Interviewer: What is the target?

Designer: Ubiquitin conjugation factor E4 A from a bilaterian animal, possibly just one domain. The site is mostly loops, with hydrophobic and acidic side chains.

Interviewer: The target sequence is: MTNIKHNRSTYFFVINTVKIKTHIIAVQQKENDAVYDDAPDEYLDPITSTLMVDPVMLPSSRQIIDRSTIARHLLSDQTDPFNRNPLRMQDVIPQSELKQEIEQWKMSRHRQQS

The starting binder, a nanobody numbered sequentially along its chain, is: QVQLVESGGGSVQAGGSLRLSCAASGQTLSNYIAGWFRQAPGKEREGVAALQSMFDRTYYADSVKGRFTVSLDNAKNTVYLQMNSLKPEDTALYYCAALPLGHTFRRFFARADYWGQGTQVTVSA

Structure prediction before any mutation:
């Protein structure tokens, strides 16, 4: 049995430095309200532990992570983070079926909660 | 396959320190989530600390935050648990565990794939 304690779902919040500070506070509150600690592990980005929005597969490692995560990594290092093989952003493989599964799961979850 | 062997357990007075080591063979731990569990007598096994060293991410249970530090020495393929300010409630059998990268910390603590045999830590009042 695992005893895990960390800030669920609050890992992800959006800060936009060009936005008004009051709007930033409201965006953070909205993302905190969208807690996905009940999501299946396969829907979570393995690096950030947040629900994927646009899952992509990395061709050499075949790992699936969110597009935003790999895009951020490629700004610093043009490699697959899981095996260090060369990687260009244009070579990632969109995971449309998984994206649809995650979106459908989110919708069914909202119906149950409302 | 990865094999894990823990060492560094022992007896210490409250307030003392110990460093646990977990040497891995067969695979390079930098490609894994590696970490520590513990089980006190009569209690369920619980997660203590873990790291994804390739992504520079760590996790600590609330009960050990600020007192315990997990780290990896790539050259020795060894994960460490530095335990400071030890308390009697830290007394337990400590296990090293590993799970390939591509999973979350939540998945690691739910069911890691590879386990050591454990090393006993006893903290006397």
């Amino acid at each position: 049995m695992t005893n895990i304690k960390h800030n669920r779902s609050t890992y992800f919040f959006v800060i936009n430095t060009v936005k008004i500070k009051t709007h930033i506070i409201a965006v953070q509150q909205k993302e905190n309200d969208a807690v996905y600690d009940d999501a299946p592990d396969e829907y979570l980005d393995p690096i950030t532990s947040t629900l994927m929005v646009d899952p992509v597969m990395l061709p050499s490692s075949r790992q699936i992570i969110d597009r935003s995560t790999i895009a951020r990594h490629l700004l610093s290092d043009q490699t697959d983070p899981f095996n260090r093989n060369p990687l260009r952003m244009q070579d990632v493989i969109p995971q449309s079926e998984l994206k649809q599964e995650i979106e459908q799961w989110k919708m069914s979850r909202h119906r149950q909660q409302s | 396959q990865v094999q894990l062997v823990e060492s560094g357990g022992g007896s210490v007075q409250a307030g003392g320190s110990l460093r646990l080591s977990c040497a891995a063979s067969g695979q390079t731990l930098s490609n894994y989530i590696a970490g520590w569990f513990r089980q006190a007598p009569g209690k369920e096994r619980e997660g203590v600390a873990a790291l994804q060293s390739m992504f520079d991410r760590t996790y600590y249970a609330d009960s050990v935050k600020g007192r315990f530090t997990v780290s990896l020495d790539n050259a020795k393929n060894t994960v460490y648990l530095q335990m400071n300010s030890l308390k009697p409630e830290d007394t337990a059998l400590y296990y090293c565990a590993a799970l390939p990268l591509g999973h979350t910390f939540r998945r690691f603590f739910a069911r890691a794939d590879y386990w050591g045999q454990g090393t006993q830590v006893t903290v006397s009042a």

What kind of evidence is there?

Designer: Every structure, and every gain, loss or neutral effect, is a computational estimate rather than a measurement. Each variant changes the reference, the best nanobody so far.

Interviewer: Take L101A with R107E, in CDR3. L101 rests on the target's F82, and R107 grazes its D41.

Designer: Predicted binding is far weaker, and no reliable pose emerges. Alanine offers F82 less surface and glutamate may repel D41, but either could be responsible.

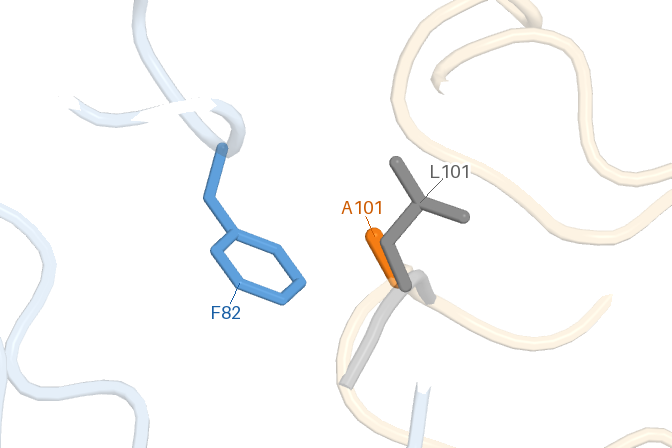
L101A by the target's F82, with the old side chain gray, the new orange and target residues blue. These views use one predicted model apiece and draw its polar contacts as dashes; the text goes by what most predictions agree on, which may be fewer bonds.

Interviewer: What about Q52M in CDR2 with P100A? Q52 hydrogen-bonds to the backbone of the target's P46; P100 has no consistent contact.

Designer: The pair outperforms in silico and becomes the reference. The pose shifts, M52 brushes the target's P46 and I47, and A100 makes no lasting contact. These contacts don't explain the gain.

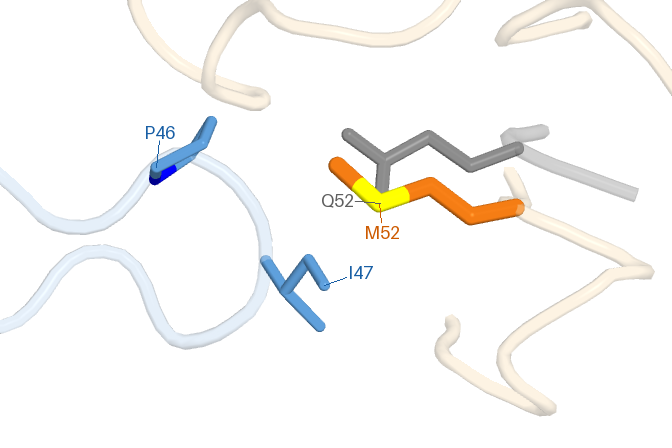
Q52M with the target's P46 and I47.

Interviewer: And L101V with A110R? L101 lies against the target's F82, while A110 has no regular partner.

Designer: Predicted affinity is higher, so both stay. V101 lightly touches the target's Q63 and F82, and R110 forms a salt bridge with its D41. That charge pairing may help, though neither change is isolated.

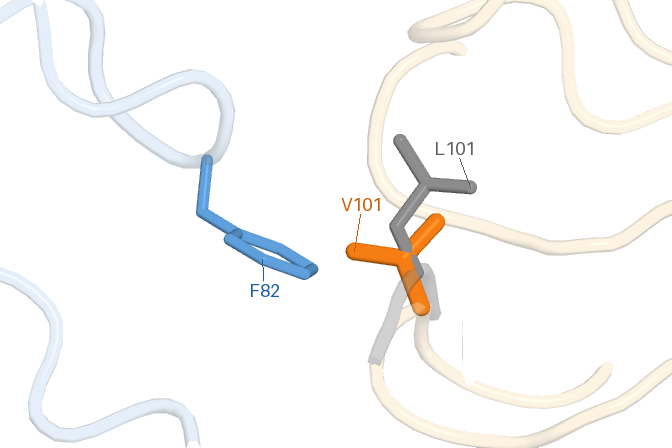
L101V near the target's F82.

Interviewer: R57 in CDR2 now skims the target's I47 and T48. What does R57K do?

Designer: It is predicted to be helpful and is kept. K57 packs against I47, perhaps because lysine's slimmer tip lets it settle closer while staying charged.

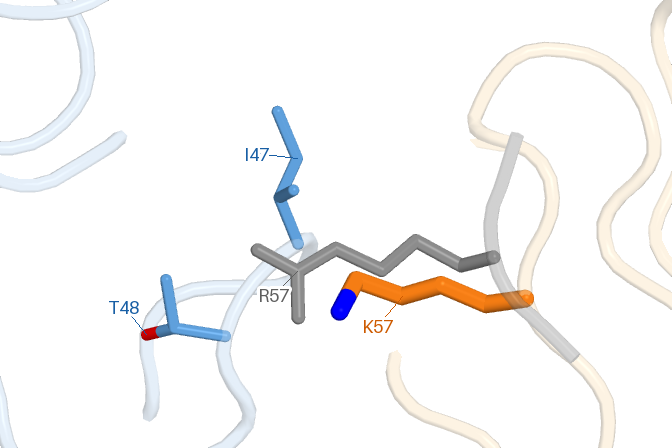
R57K with the target's I47 and T48.

Interviewer: F55, also in CDR2, sits against the target's I47, P81 and F82. How does F55Y fare?

Designer: It underperforms badly in silico. Y55 keeps I47 and P81 but trades F82 for the target's H73. The added hydroxyl probably fits this hydrophobic patch poorly.

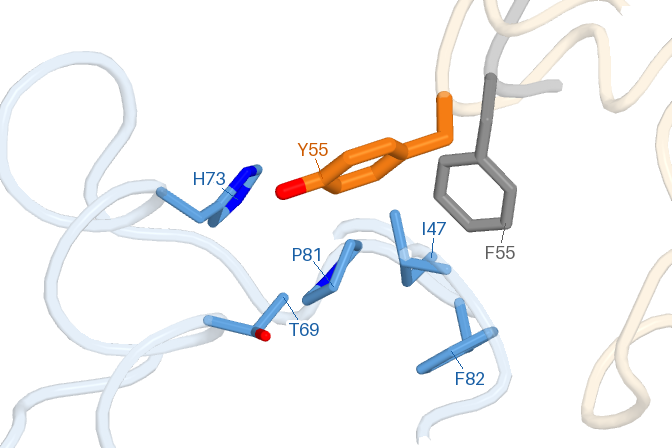
F55Y among the target's I47, H73, P81 and F82.

Interviewer: And K57Y, where the lysine leans on the target's I47?

Designer: Predicted affinity is much lower. Tyrosine still meets I47, so the contacts leave this unexplained; ring bulk or lost charge might matter.

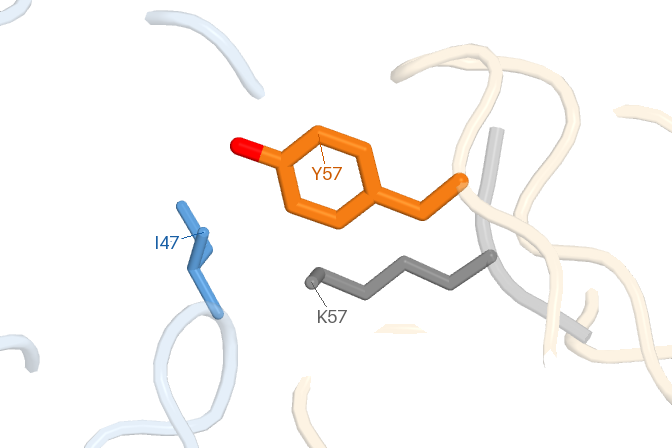
K57Y beside the target's I47.

Interviewer: What if F55N replaces the ring touching the target's I47, P81 and F82?

Designer: That is predicted to be very harmful, leaving no dependable pose. A small polar amide presumably cannot cover three nonpolar residues.

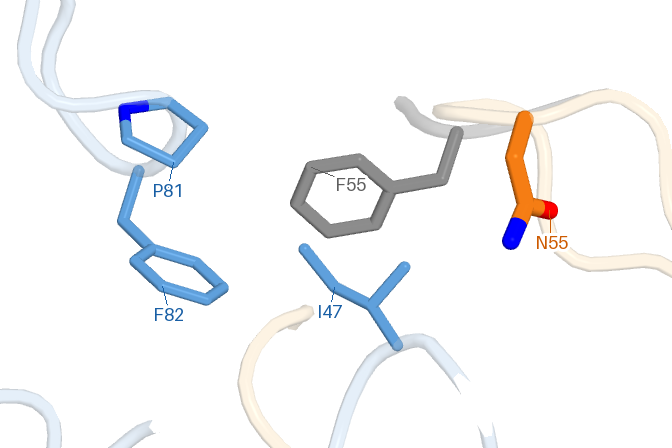
F55N with the target's I47, P81 and F82.

Interviewer: V101 currently rests on the target's F82. How about V101Y?

Designer: Binding is predicted to be much weaker. Y101 touches F82, but the nanobody's M54 no longer does, suggesting that the large ring crowds it out.

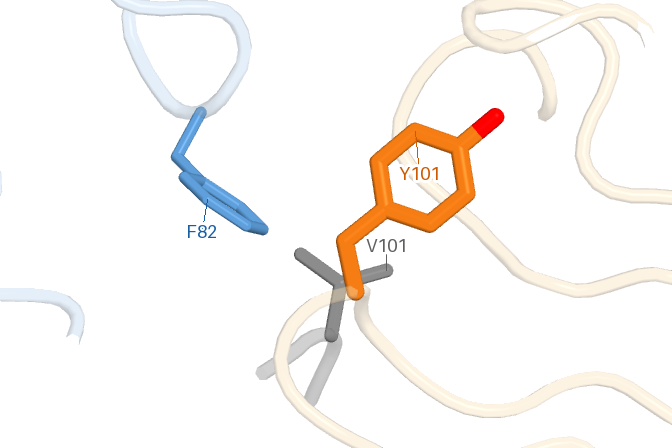
V101Y beside the target's F82.

Interviewer: Consider M54V with K57I. M54 contacts the target's F82, and K57 its I47.

Designer: Together they underperform in silico. In a shifted pose, I57 still meets I47, while V54 only grazes the target's P81. Valine may lack methionine's reach, though K57I could also contribute.

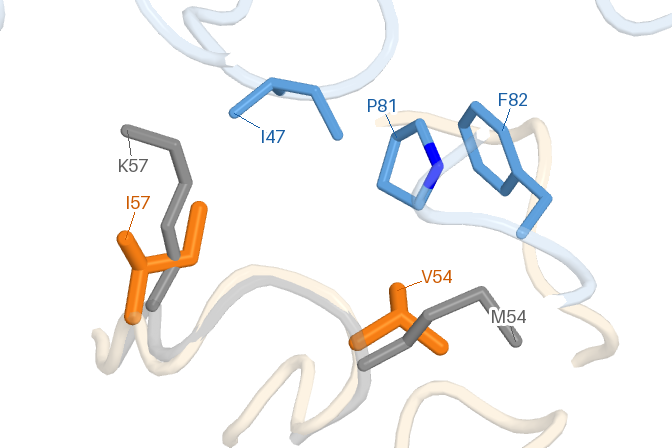
K57I and M54V with the target's I47, P81 and F82.

Interviewer: And G102N with R110I? G102 brushes the target's P46, Q63 and F82, and R110 ion-pairs with its D41.

Designer: Predicted affinity falls sharply, and the pose becomes uncertain. Isoleucine cannot form a salt bridge, and asparagine may need room that glycine doesn't; their effects can't be separated.

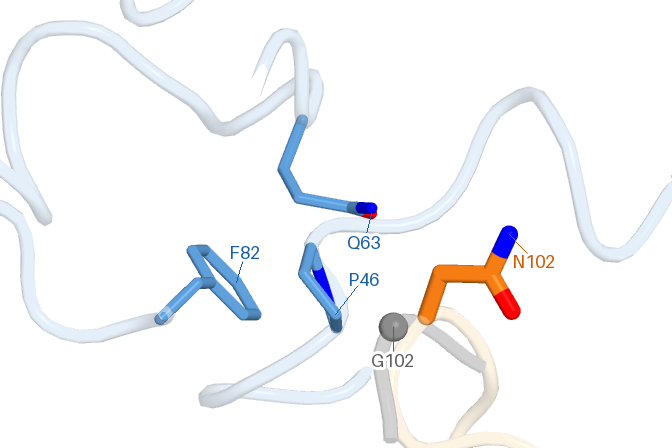
G102N near the target's P46, Q63 and F82.

Interviewer: How do T104S and R111N do? T104 lies on the target's L44, P46 and S49; R111 has no persistent contact.

Designer: Predicted binding is stronger, making this the reference. S104 keeps L44 and S49, and N111 remains without a partner. The nanobody's F105 gains a backbone hydrogen bond to S49, and its R106 now packs against L44. Losing threonine's methyl may let CDR3 settle, although R111N could share the credit.

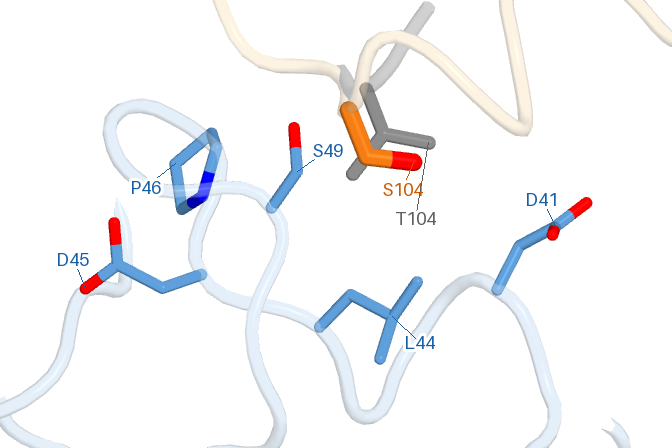
T104S with the target's L44, P46 and S49.

Interviewer: Then S104N with R106L? S104 touches the target's L44 and S49. R106 hydrogen-bonds to the target backbone at D37, A39 and P40, packs against D41 and L44, and forms a salt bridge with D41.

Designer: The variant underperforms by a wide margin in silico, with no credible pose. Leucine cannot make arginine's polar bonds, and asparagine may be too big for serine's place. Either might account for it.

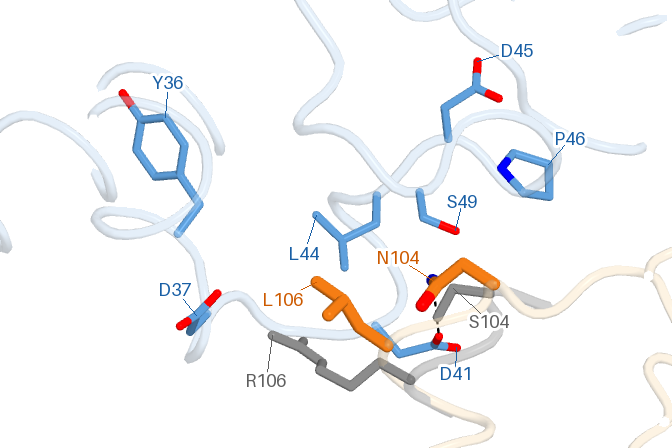
R106L and S104N with the target's D37, D41, L44 and S49.

Interviewer: What about K57M with H103F? In this reference, K57 just brushes the target's I47, and H103 its P46.

Designer: They are predicted to be strongly harmful. M57 packs against I47 and F103 grazes P46, but the pose moves. The nanobody's S104 loses the target's L44, and its F105 loses the bond to S49. Unseating that stretch is a plausible cause, whichever change drives it.

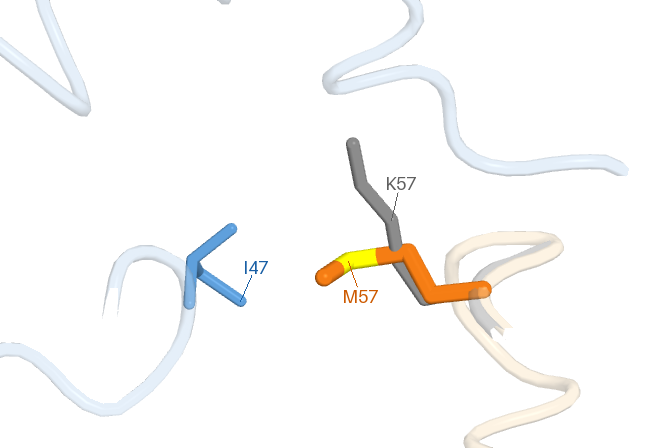
K57M beside the target's I47.

Interviewer: Suppose F55Y comes with V101A. F55 covers the target's I47, P81 and F82, while V101 skims its Q63 and F82.

Designer: Predicted affinity is far lower, and the model finds no convincing pose. F55Y is already costly alone, so this says little about alanine.

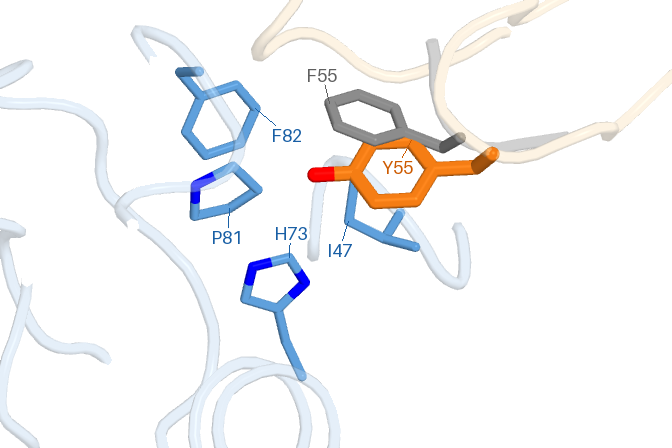
F55Y with the target's I47, H73, P81 and F82.

Interviewer: And R106Y? That arginine binds the target backbone at D37, A39 and P40, touches L44, and both packs and ion-pairs with D41.

Designer: This outperforms in silico and is carried forward. The pose shifts, and Y106 lies against the target's D37 and S49. The nanobody's R110 loses its salt bridge, but H103 now hydrogen-bonds to D41, as does S104 through both backbone and side chain. Those bonds seem to more than replace the charge pairs.

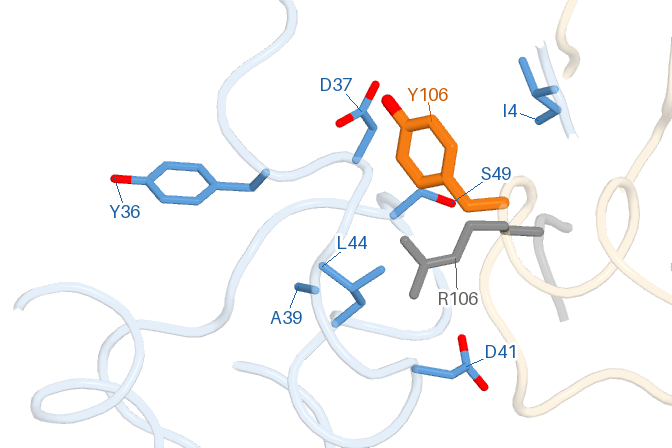
R106Y with the target's D37, D41, L44 and S49.

Interviewer: What does F55M do, with F55 still on the target's I47, P81 and F82?

Designer: Predicted binding is much weaker, without a trustworthy pose. Methionine is hydrophobic too, so the patch apparently needs phenylalanine's flat, nonpolar ring.

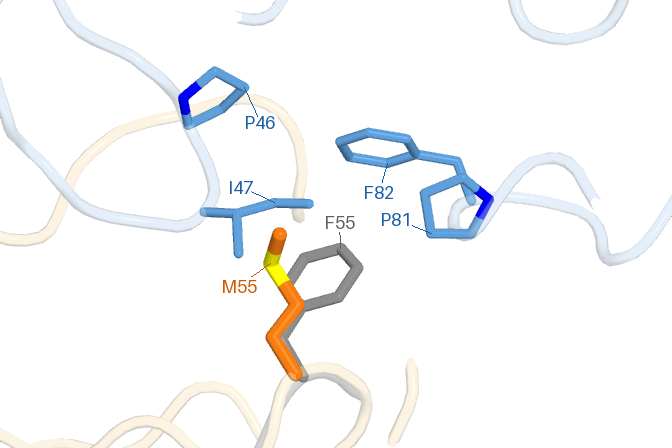
F55M with the target's P46, I47, P81 and F82.

Interviewer: Which design is best overall?

Designer: The R106Y variant, which also carries Q52M, R57K, P100A, L101V, T104S, A110R and R111N. It far outperforms the start in silico, and its interface is confidently predicted.

Its sequence is: QVQLVESGGGSVQAGGSLRLSCAASGQTLSNYIAGWFRQAPGKEREGVAALMSMFDKTYYADSVKGRFTVSLDNAKNTVYLQMNSLKPEDTALYYCAALAVGHSFYRFFRNADYWGQGTQVTVSA

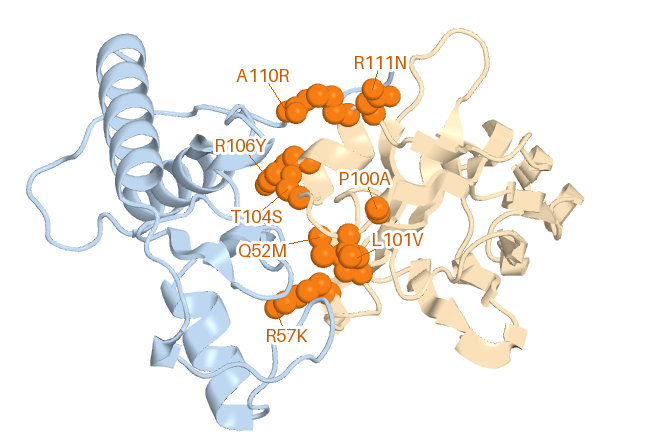
The final complex, with the target pale blue, the nanobody pale orange and changed side chains as orange spheres.

Interviewer: So what does this target want from a binder?

Designer: The predictions favor nonpolar cover for the target's I47, P81 and F82, supplied by the nanobody's F55, with M54 also on F82. Nearby, they prefer lysine at 57 and a modest side chain such as valine at 101.

For the target's D41, they favor hydrogen-bonding partners in CDR3, namely H103 and a small S104, with R107 packed alongside; a salt bridge appears optional. S104 also meets the target's L44 and S49, the F105 backbone bonds to S49, and Y106 lies against D37 and S49.

They argue against tyrosine, asparagine or methionine at 55, and against tyrosine at 57 or 101. Glutamate at 107, asparagine at 102 or 104, and swapping the polar residues at 103, 106 or 110 for wholly nonpolar ones also look risky, though that evidence comes only from paired changes.